The target is a MarR-family DNA-binding transcriptional regulator from Selenomonadaceae.

Target sequence: MTMRIDDTLGYLICRTARKVHRHIEKIFSPYGLTVEQWVAMKILAEKPDVSQKELAMQMKKDPNTVKAIVDRLIKKDYVKREQNPVDRRAFLLQLTAAGRLLVDKLATADEQENRQLERELGEADTANMKKMLVQIEEMIRE

Starting minibinder sequence: SRFRRYFAAERYIERAGARGEISSEEKEELLDHLPYAFFADASFAELFARDPAAGVEELRRRLRAAQ

Structure prediction before any mutation:
């Protein structure tokens, strides 16, 4: 008899990731943001004046996907491009004032959801889970 | 590796959504059902790896059939 799909570690990890993503999405969807757009804005709040290429590296997404995310955020007036004062052919990304206010408003809610999950798992189990997820990523990265 | 192919499929669908080739909601629906389709059926995983567009169409077909 084949292993039940519910007992397959790979399926459980991927299914759970979708559930977590959808749960977190509820924080941002009332403001018209996708999870990916939120992640981009959060990174820009932490590291102002990054290039789009650097943002893509930090998001671990291909440059064309990140360009599409950034273009949407610019259209919403949450992100702007500024010409690099040292290299006028390059652009740096920044939050607008509206983008900064939105990040400040939502960051606490986002952090609280993560802390709630960690509290429900408990400190030791959370630490073990993080360690095992890193190990799994190392095994399949290549 | 099936994990590498799964994440490649995920990225393909995410890219399509980010580019507006599919709606954001269709992207999320496809992604919600990708784990089951991929891990329950090795032939689906092979199809998606070989021809991502055909993989998306097959995933759509399976979603409609499950209704």
């Amino acid at each position: 008899m084949t292993m039940r799909i519910d007992d397959t570690l790979g399926y459980l990890i991927c299914r759970t990731a979708r559930k977590v993503h959808r749960h977190i999405e509820k924080i941002f969807s009332p403001y018209g943001l996708t999870v990916e757009q939120w992640v981009a804005m959060k990174i820009l709040a932490e590291k102002p004046d990054v290039s789009q290429k650097e943002l893509a590296m930090q998001m671990k997404k291909d440059p064309n996907t990140v360009k599409a995310i950034v273009d949407r955020l610019i259209k919403k007036d949450y992100v702007k491009r500024e010409q690099n004062p040292v290299d006028r052919r390059a652009f740096l990304l920044q939050l607008t004032a509206a983008g900064r206010l939105l990040v400040d408003k939502l960051a606490t809610a986002d952090e609280q959801e993560n802390r709630q999950l960690e509290r429900e798992l408990g400190e030791a189990d959370t630490a073990n889970m993080k360690k095992m997820l890193v190990q799994i990523e190392e095994m399949i990265r290549e | 590796s099936r994990f590498r192919r799964y994440f490649a499929a995920e990225r393909y669908i995410e890219r399509a959504g980010a580019r507006g080739e599919i709606s954001s909601e269709e992207k999320e629906e496809l992604l919600d059902h990708l784990p089951y389709a991929f891990f329950a059926d090795a032939s689906f995983a092979e199809l998606f790896a070989r021809d991502p567009a055909a993989g998306v169409e097959e995933l759509r077909r399976r979603l409609r059939a499950a209704q």

All structures and outcomes described here are computed predictions, not measurements.

## Mutant 1: Arg4 to Asn

Arg4, in the binder's first helix, only grazes target Ile140, Arg141 and Glu142. Changing it to Asn leaves the modelled interaction about the same. Asn4 hydrogen-bonds to the backbone of target Arg141 with no evident benefit, and the starting design remains the running best.

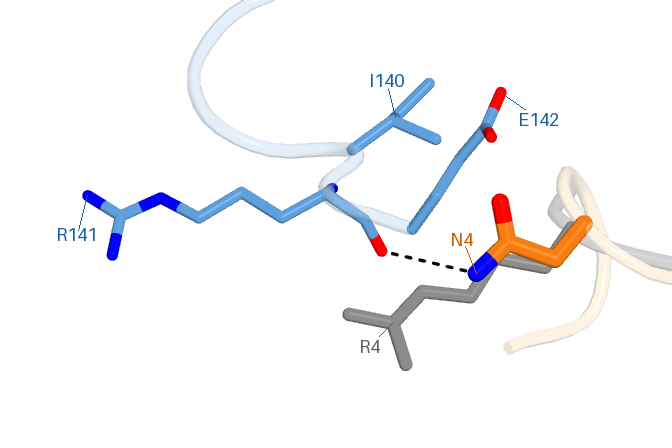
Arg4 to Asn beside target Ile140, Arg141 and Glu142, with the old side chain gray, the new one orange and target residues blue. The close-ups each come from a single predicted structure, whose polar contacts are dashed; a bond that most other predictions lack is treated as absent in the text.

## Mutant 2: Lys27 to Tyr, Glu28 to Arg

In the binder's second helix, Lys27 forms a salt bridge with target Glu36. Its neighbour Glu28 pairs with target Arg18, hydrogen-bonds to His21 and rests against Arg22, close to the target's Glu25 and Glu36.

With Tyr27 and Arg28, the modelled interaction gets far weaker, and no reliable binding pose emerges. Removing two salt bridges and placing a positive charge beside arginines could both contribute.

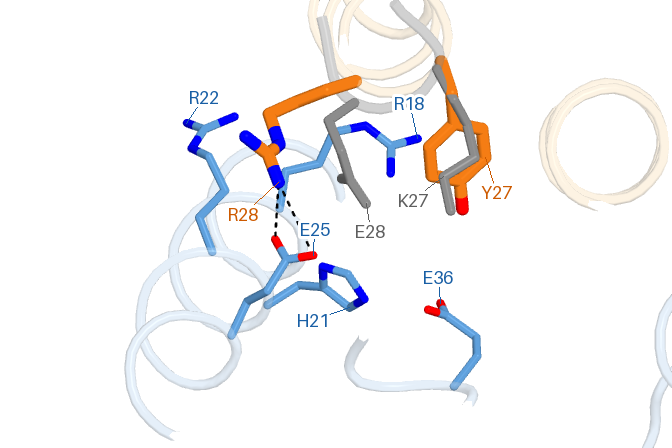
Glu28 to Arg and Lys27 to Tyr, with target Arg18, His21, Arg22, Glu25 and Glu36.

## Mutant 3: Asp32 to Gln, Phe39 to Tyr

Further along the second helix, Asp32 makes salt bridges to target Arg18 and Arg22, while Phe39 lies against target Gly10, Tyr11 and Cys14. Replacing both greatly weakens the modelled interaction, leaving the binder's placement uncertain. Gln lacks the negative charge and Tyr brings a hydroxyl to a largely nonpolar patch, so either may be responsible.

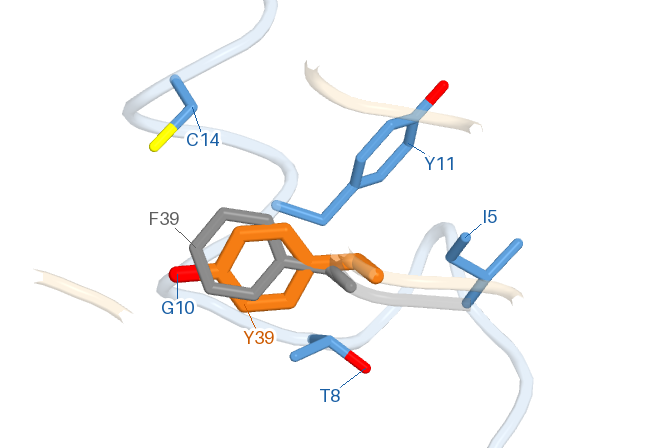
Phe39 to Tyr among target Ile5, Thr8, Gly10, Tyr11 and Cys14.

## Mutant 4: Phe7 to Pro, Glu25 to Lys

Phe7, in the first helix, touches target Ile140; binder Glu25, in the second, has no consistent partner. The modelled interaction gets weaker in this mutant. Neither new residue holds a target contact, and binder Lys27 loses its salt bridge, although binder Phe3 and Arg4 gain contacts with target Ile136 and Met139, respectively. Proline may disturb the helix, but its effect cannot be separated from the charge reversal.

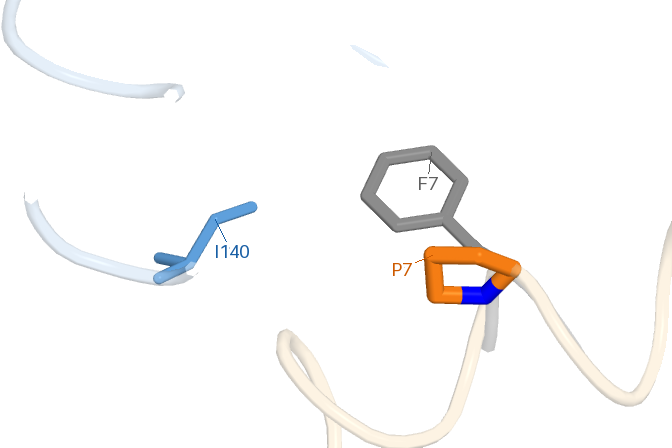
Phe7 to Pro next to target Ile140.

## Mutant 5: Tyr36 to Glu

Tyr36, in the binder's second helix, sits against target Ile5 and Tyr11. Glu here makes no appreciable difference to the modelled interaction and is not kept. It still touches Tyr11, and binder Asp32 gains packing against target Arg22. The aromatic ring appears dispensable.

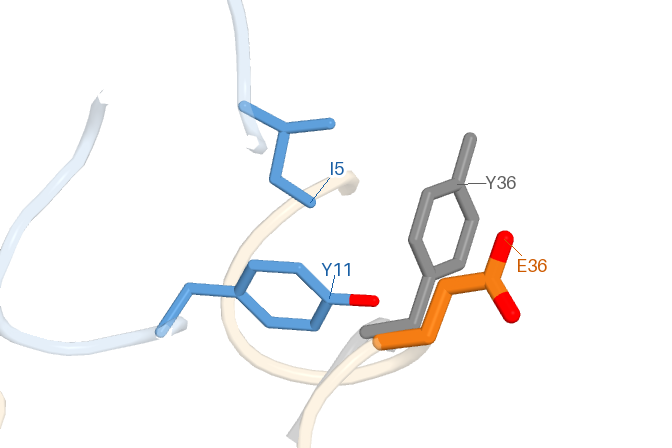
Tyr36 to Glu beside target Ile5 and Tyr11.

## Mutant 6: Phe3 to Leu, Tyr36 to Glu

The same Tyr36 substitution now accompanies Leu in place of Phe3, a first-helix residue that contacts target Gly10 and Ile140. The modelled interaction gets stronger, and this double mutant becomes the running best.

Leu3 keeps both contacts, while binder Glu36 only brushes target Ile5 and Tyr11. New packing joins binder Arg4 to target Ile140, Asp32 to Arg22, and Phe39 to Ile5. Since the Tyr36 substitution alone was neutral, Leu3 probably matters, by itself or in combination. Its smaller side chain may let nearby residues settle closer.

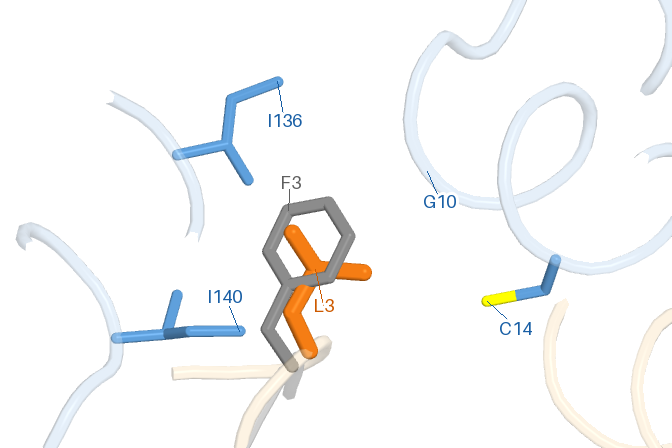
Phe3 to Leu with target Gly10, Cys14, Ile136 and Ile140.

## Mutant 7: Phe39 to Met, Ala40 to Gly

Binder Phe39 now covers target Ile5, Gly10, Tyr11 and Cys14, and Ala40 just reaches Ile5. Substituting Met and Gly gives a weaker modelled interaction. Met39 retains only Gly10 and Tyr11. A flexible chain probably covers this patch less well than a ring, and glycine may also loosen the helix.

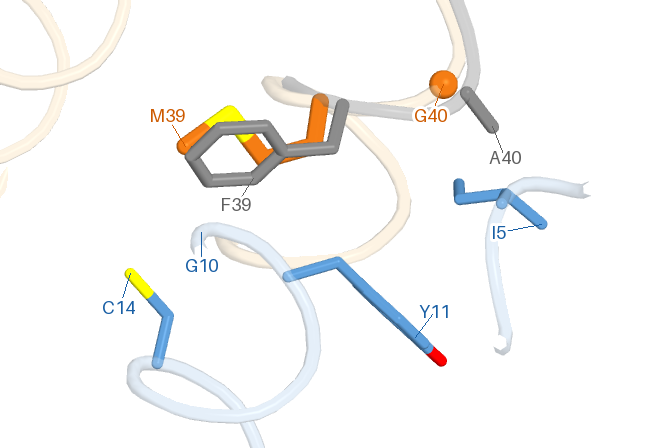
Phe39 to Met and Ala40 to Gly against target Ile5, Gly10, Tyr11 and Cys14.

## Mutant 8: Glu28 to Trp, Glu36 to Val

Binder Glu28 engages target Arg18, His21 and Arg22, whereas binder Glu36 lies at the fringe of target Ile5 and Tyr11. With both replaced, the modelled interaction is much weaker and the pose cannot be trusted. Position 36 has already tolerated change, so the likelier cause is bulky, uncharged Trp displacing Glu28's polar bonds.

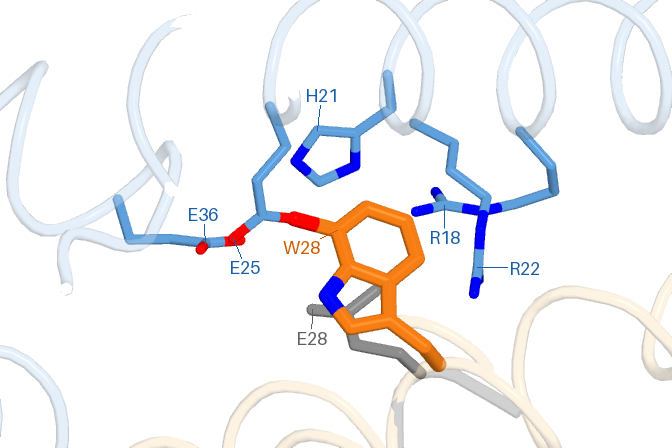
Glu28 to Trp near target Arg18, His21 and Arg22.

## Mutant 9: Arg15 to Asn, Asp32 to Gln

Arg15, in the binder's first helix, pairs with target Asp62, and binder Asp32 with target Arg18 and Arg22. Exchanging them for neutral amides sharply weakens the modelled interaction.

Asn15 hydrogen-bonds to target Asp62 and Thr65, but Gln32 scarcely reaches the arginines. Binder Glu28 loses its bond to target His21, while binder Glu10 and Glu14 pick up salt bridges to Arg18. The missing charge at position 32 is a plausible cause, though it is not tested alone.

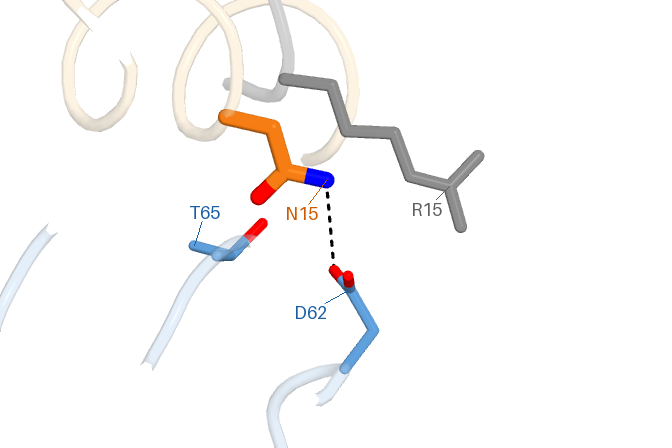
Arg15 to Asn beside target Asp62 and Thr65.

## Mutant 10: Phe39 to Ser

Here the only substitution is at Phe39, the binder's ring over target Ile5, Gly10, Tyr11 and Cys14. The modelled interaction becomes far weaker, with no dependable pose. Small, polar serine presumably cannot replace the ring's broad hydrophobic contact.

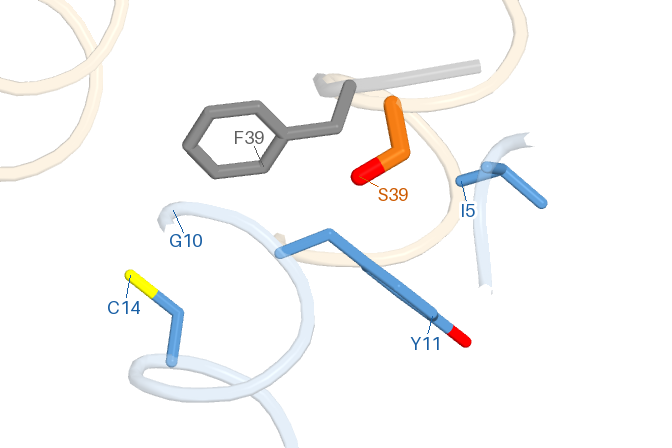
Phe39 to Ser, laid onto the earlier design's pose, with target Ile5, Gly10, Tyr11 and Cys14.

## Mutant 11: Phe7 to Ile, Arg15 to Ser

Binder Phe7 leans on target Ile140, and binder Arg15 bridges to target Asp62. The modelled interaction holds about level after these substitutions, so the running best stands. Ile7 still meets Ile140 and Ser15 hydrogen-bonds to target Thr65, while binder Arg11 loses a salt bridge to target Glu142. Both positions seem to accept alternatives that preserve some contact.

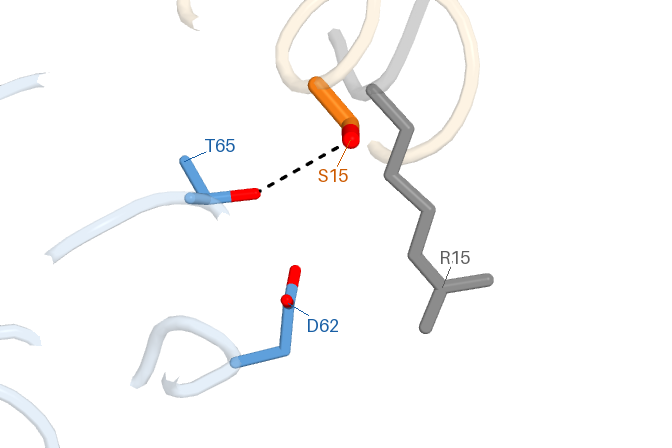
Arg15 to Ser with target Asp62 and Thr65.

## Mutant 12: Arg4 to Leu, Lys27 to Val

In the running best, Arg4 hydrogen-bonds to the backbone of target Met139 and Ile140, and Lys27 lightly touches target Glu36. A much weaker modelled interaction follows their replacement. Leu4 rests against target Glu142, and Val27 has no lasting contact. The loss of polar groups may explain this, as may valine's poor fit in helices.

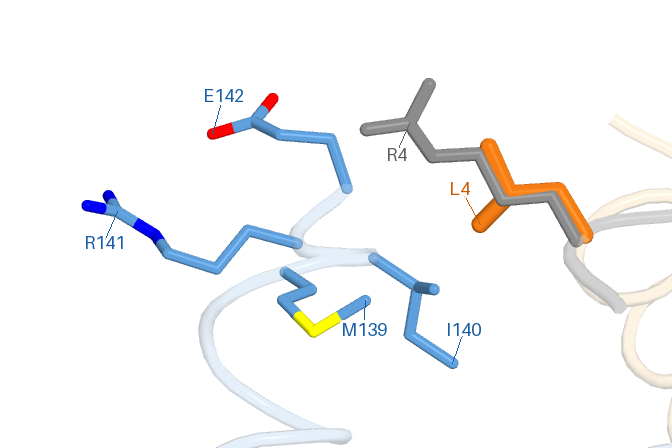
Arg4 to Leu alongside target Met139, Ile140, Arg141 and Glu142.

## Mutant 13: Glu28 to Lys

Binder Glu28 sits between opposite charges: it bonds to target Arg18 and His21, yet lies near the target's acidic Glu25 and Glu36. Reversing its charge makes the modelled interaction far weaker. Lys28 finds a salt bridge to target Glu25 but gives up the original network, which suggests that the Arg18 side is the more valuable partner.

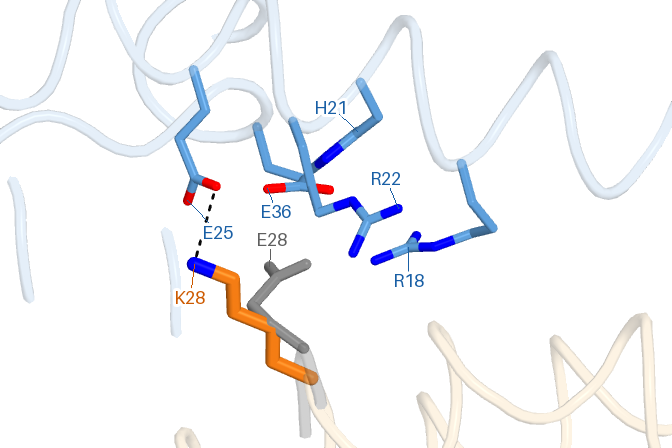
Glu28 to Lys among target Arg18, His21, Arg22, Glu25 and Glu36.

## Mutant 14: Glu28 to Ser, Phe39 to Leu

This mutant shortens two binder side chains, Glu28 at target Arg18 and His21, and Phe39 on the patch around target Tyr11. The modelled interaction weakens greatly, and no convincing pose is found. Lost charge pairing and reduced nonpolar coverage probably both count, in unknown shares.

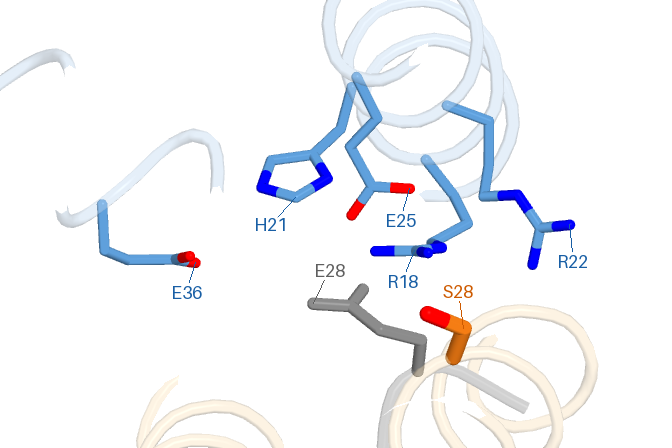
Glu28 to Ser near target Arg18, His21 and Arg22.

## Mutant 15: Ser1 to Thr, Leu31 to Glu

Ser1, at the binder's tip, skims target Ile140, and Leu31, in the second helix, lies along target Arg18. Together, the substitutions weaken the modelled interaction. Thr1 has no stable contact, while Glu31 keeps the packing and adds a salt bridge to Arg18; binder Glu14 also meets target Thr65.

The contacts do not readily explain the decline. Perhaps another acid crowds the negative charges of binder Glu28 and Asp32.

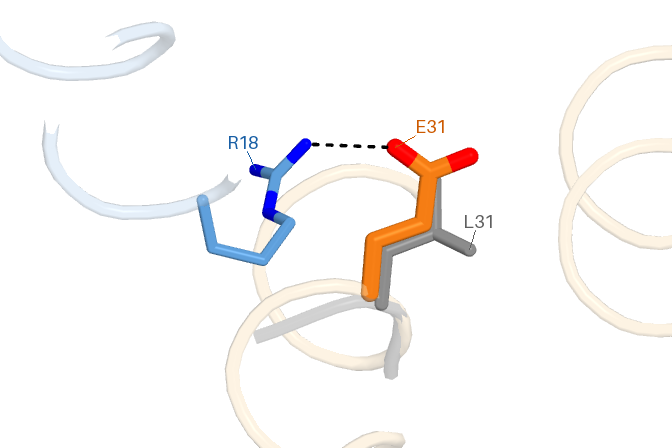
Leu31 to Glu against target Arg18.

## Mutant 16: Glu14 to Phe

Glu14, in the binder's first helix, forms a salt bridge with target Lys61 but sits near the like charge of target Glu36. With Phe, the modelled interaction comes out weaker. The ring contacts target Glu36, Lys61, Thr65 and Ile69, but packing on this mostly polar surface apparently does not repay the lost charge pair.

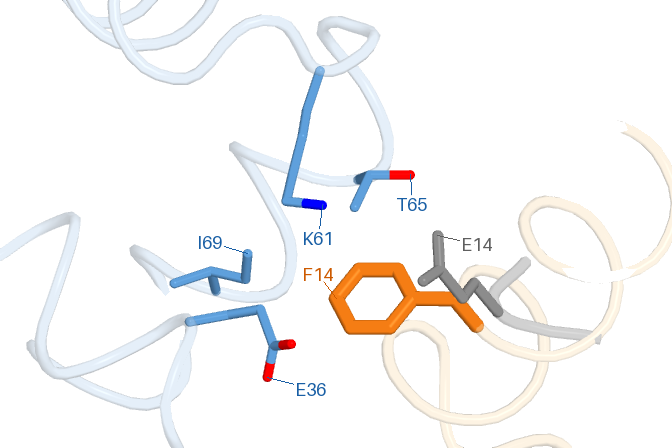
Glu14 to Phe with target Glu36, Lys61, Thr65 and Ile69.

## Mutant 17: Asp32 to Arg

Binder Asp32, which bridges target Arg18 and Arg22, itself becomes an arginine. The result is a far weaker modelled interaction without a well-defined pose. Two attractions have probably turned into repulsions, with the longer side chain adding crowding.

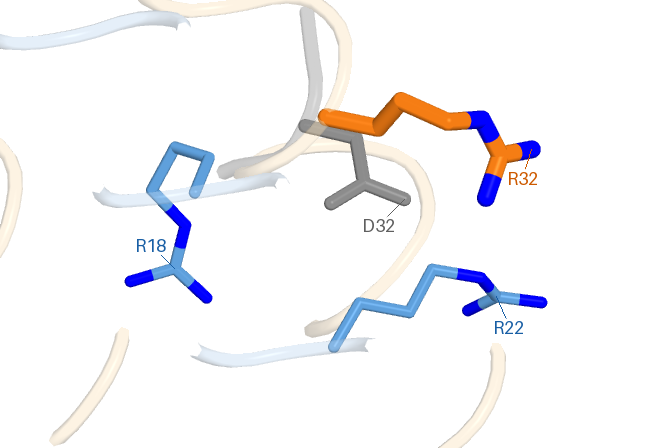
Asp32 to Arg facing target Arg18 and Arg22.

## Mutant 18: Ser24 to Asp

Ser24, early in the binder's second helix, makes only glancing contact with target Thr34. Asp strengthens the modelled interaction, and this mutant becomes the running best. Asp24 sits against Thr34 and forms a salt bridge with target Arg72. The gain likely comes from adding a charge pair where little had to be surrendered.

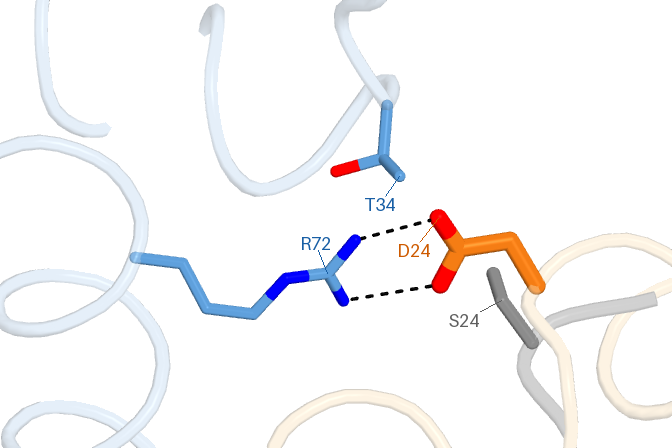
Ser24 to Asp beside target Thr34 and Arg72.

## What the predictions favor

The best design overall carries Phe3 to Leu, Ser24 to Asp and Tyr36 to Glu. Its modelled interaction is far stronger than the starting design's, and its interface is confidently predicted.

Final sequence: SRLRRYFAAERYIERAGARGEISDEEKEELLDHLPEAFFADASFAELFARDPAAGVEELRRRLRAAQ

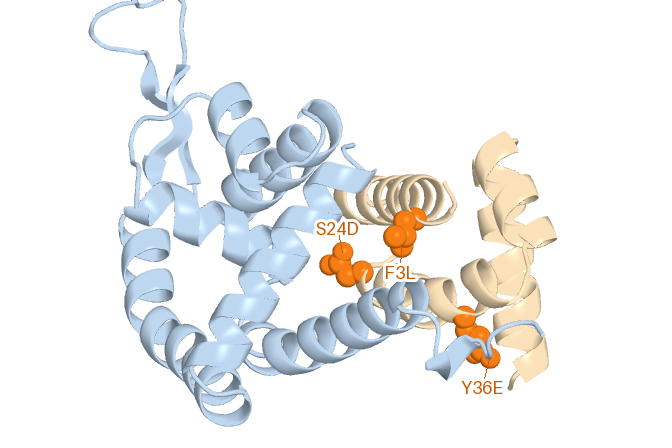
The whole final complex, with the target pale blue, the binder pale orange and side chains that differ from the start as orange spheres.

The predictions favor a binder whose second helix presents acids to the target's arginines: Glu28 to Arg18 and neighbouring His21, Asp32 to Arg18 and Arg22, and Asp24 to Arg72. The same helix supplies nonpolar packing, with Leu31 along target Arg18, Pro35 against target Tyr11 and Cys14, and Phe39 across target Ile5, Gly10, Tyr11 and Cys14. Every mutant that replaces Glu28, Asp32 or Phe39 fares worse, including a single substitution at each.

On the first helix, the models favor hydrophobic residues near target Ile140, with Leu at binder position 3 and Phe or Ile at 7, and an acid at 14 opposite target Lys61. Binder positions 4, 15 and 36 tolerate some polar alternatives.

The changes to avoid, on these predictions, are positive charge at binder positions 28 or 32, a small polar residue at 39 and Phe at 14. Proline at 7, another acid at 31 and hydrophobic replacements at 4 or 27 are also suspect, though each appears only alongside another substitution.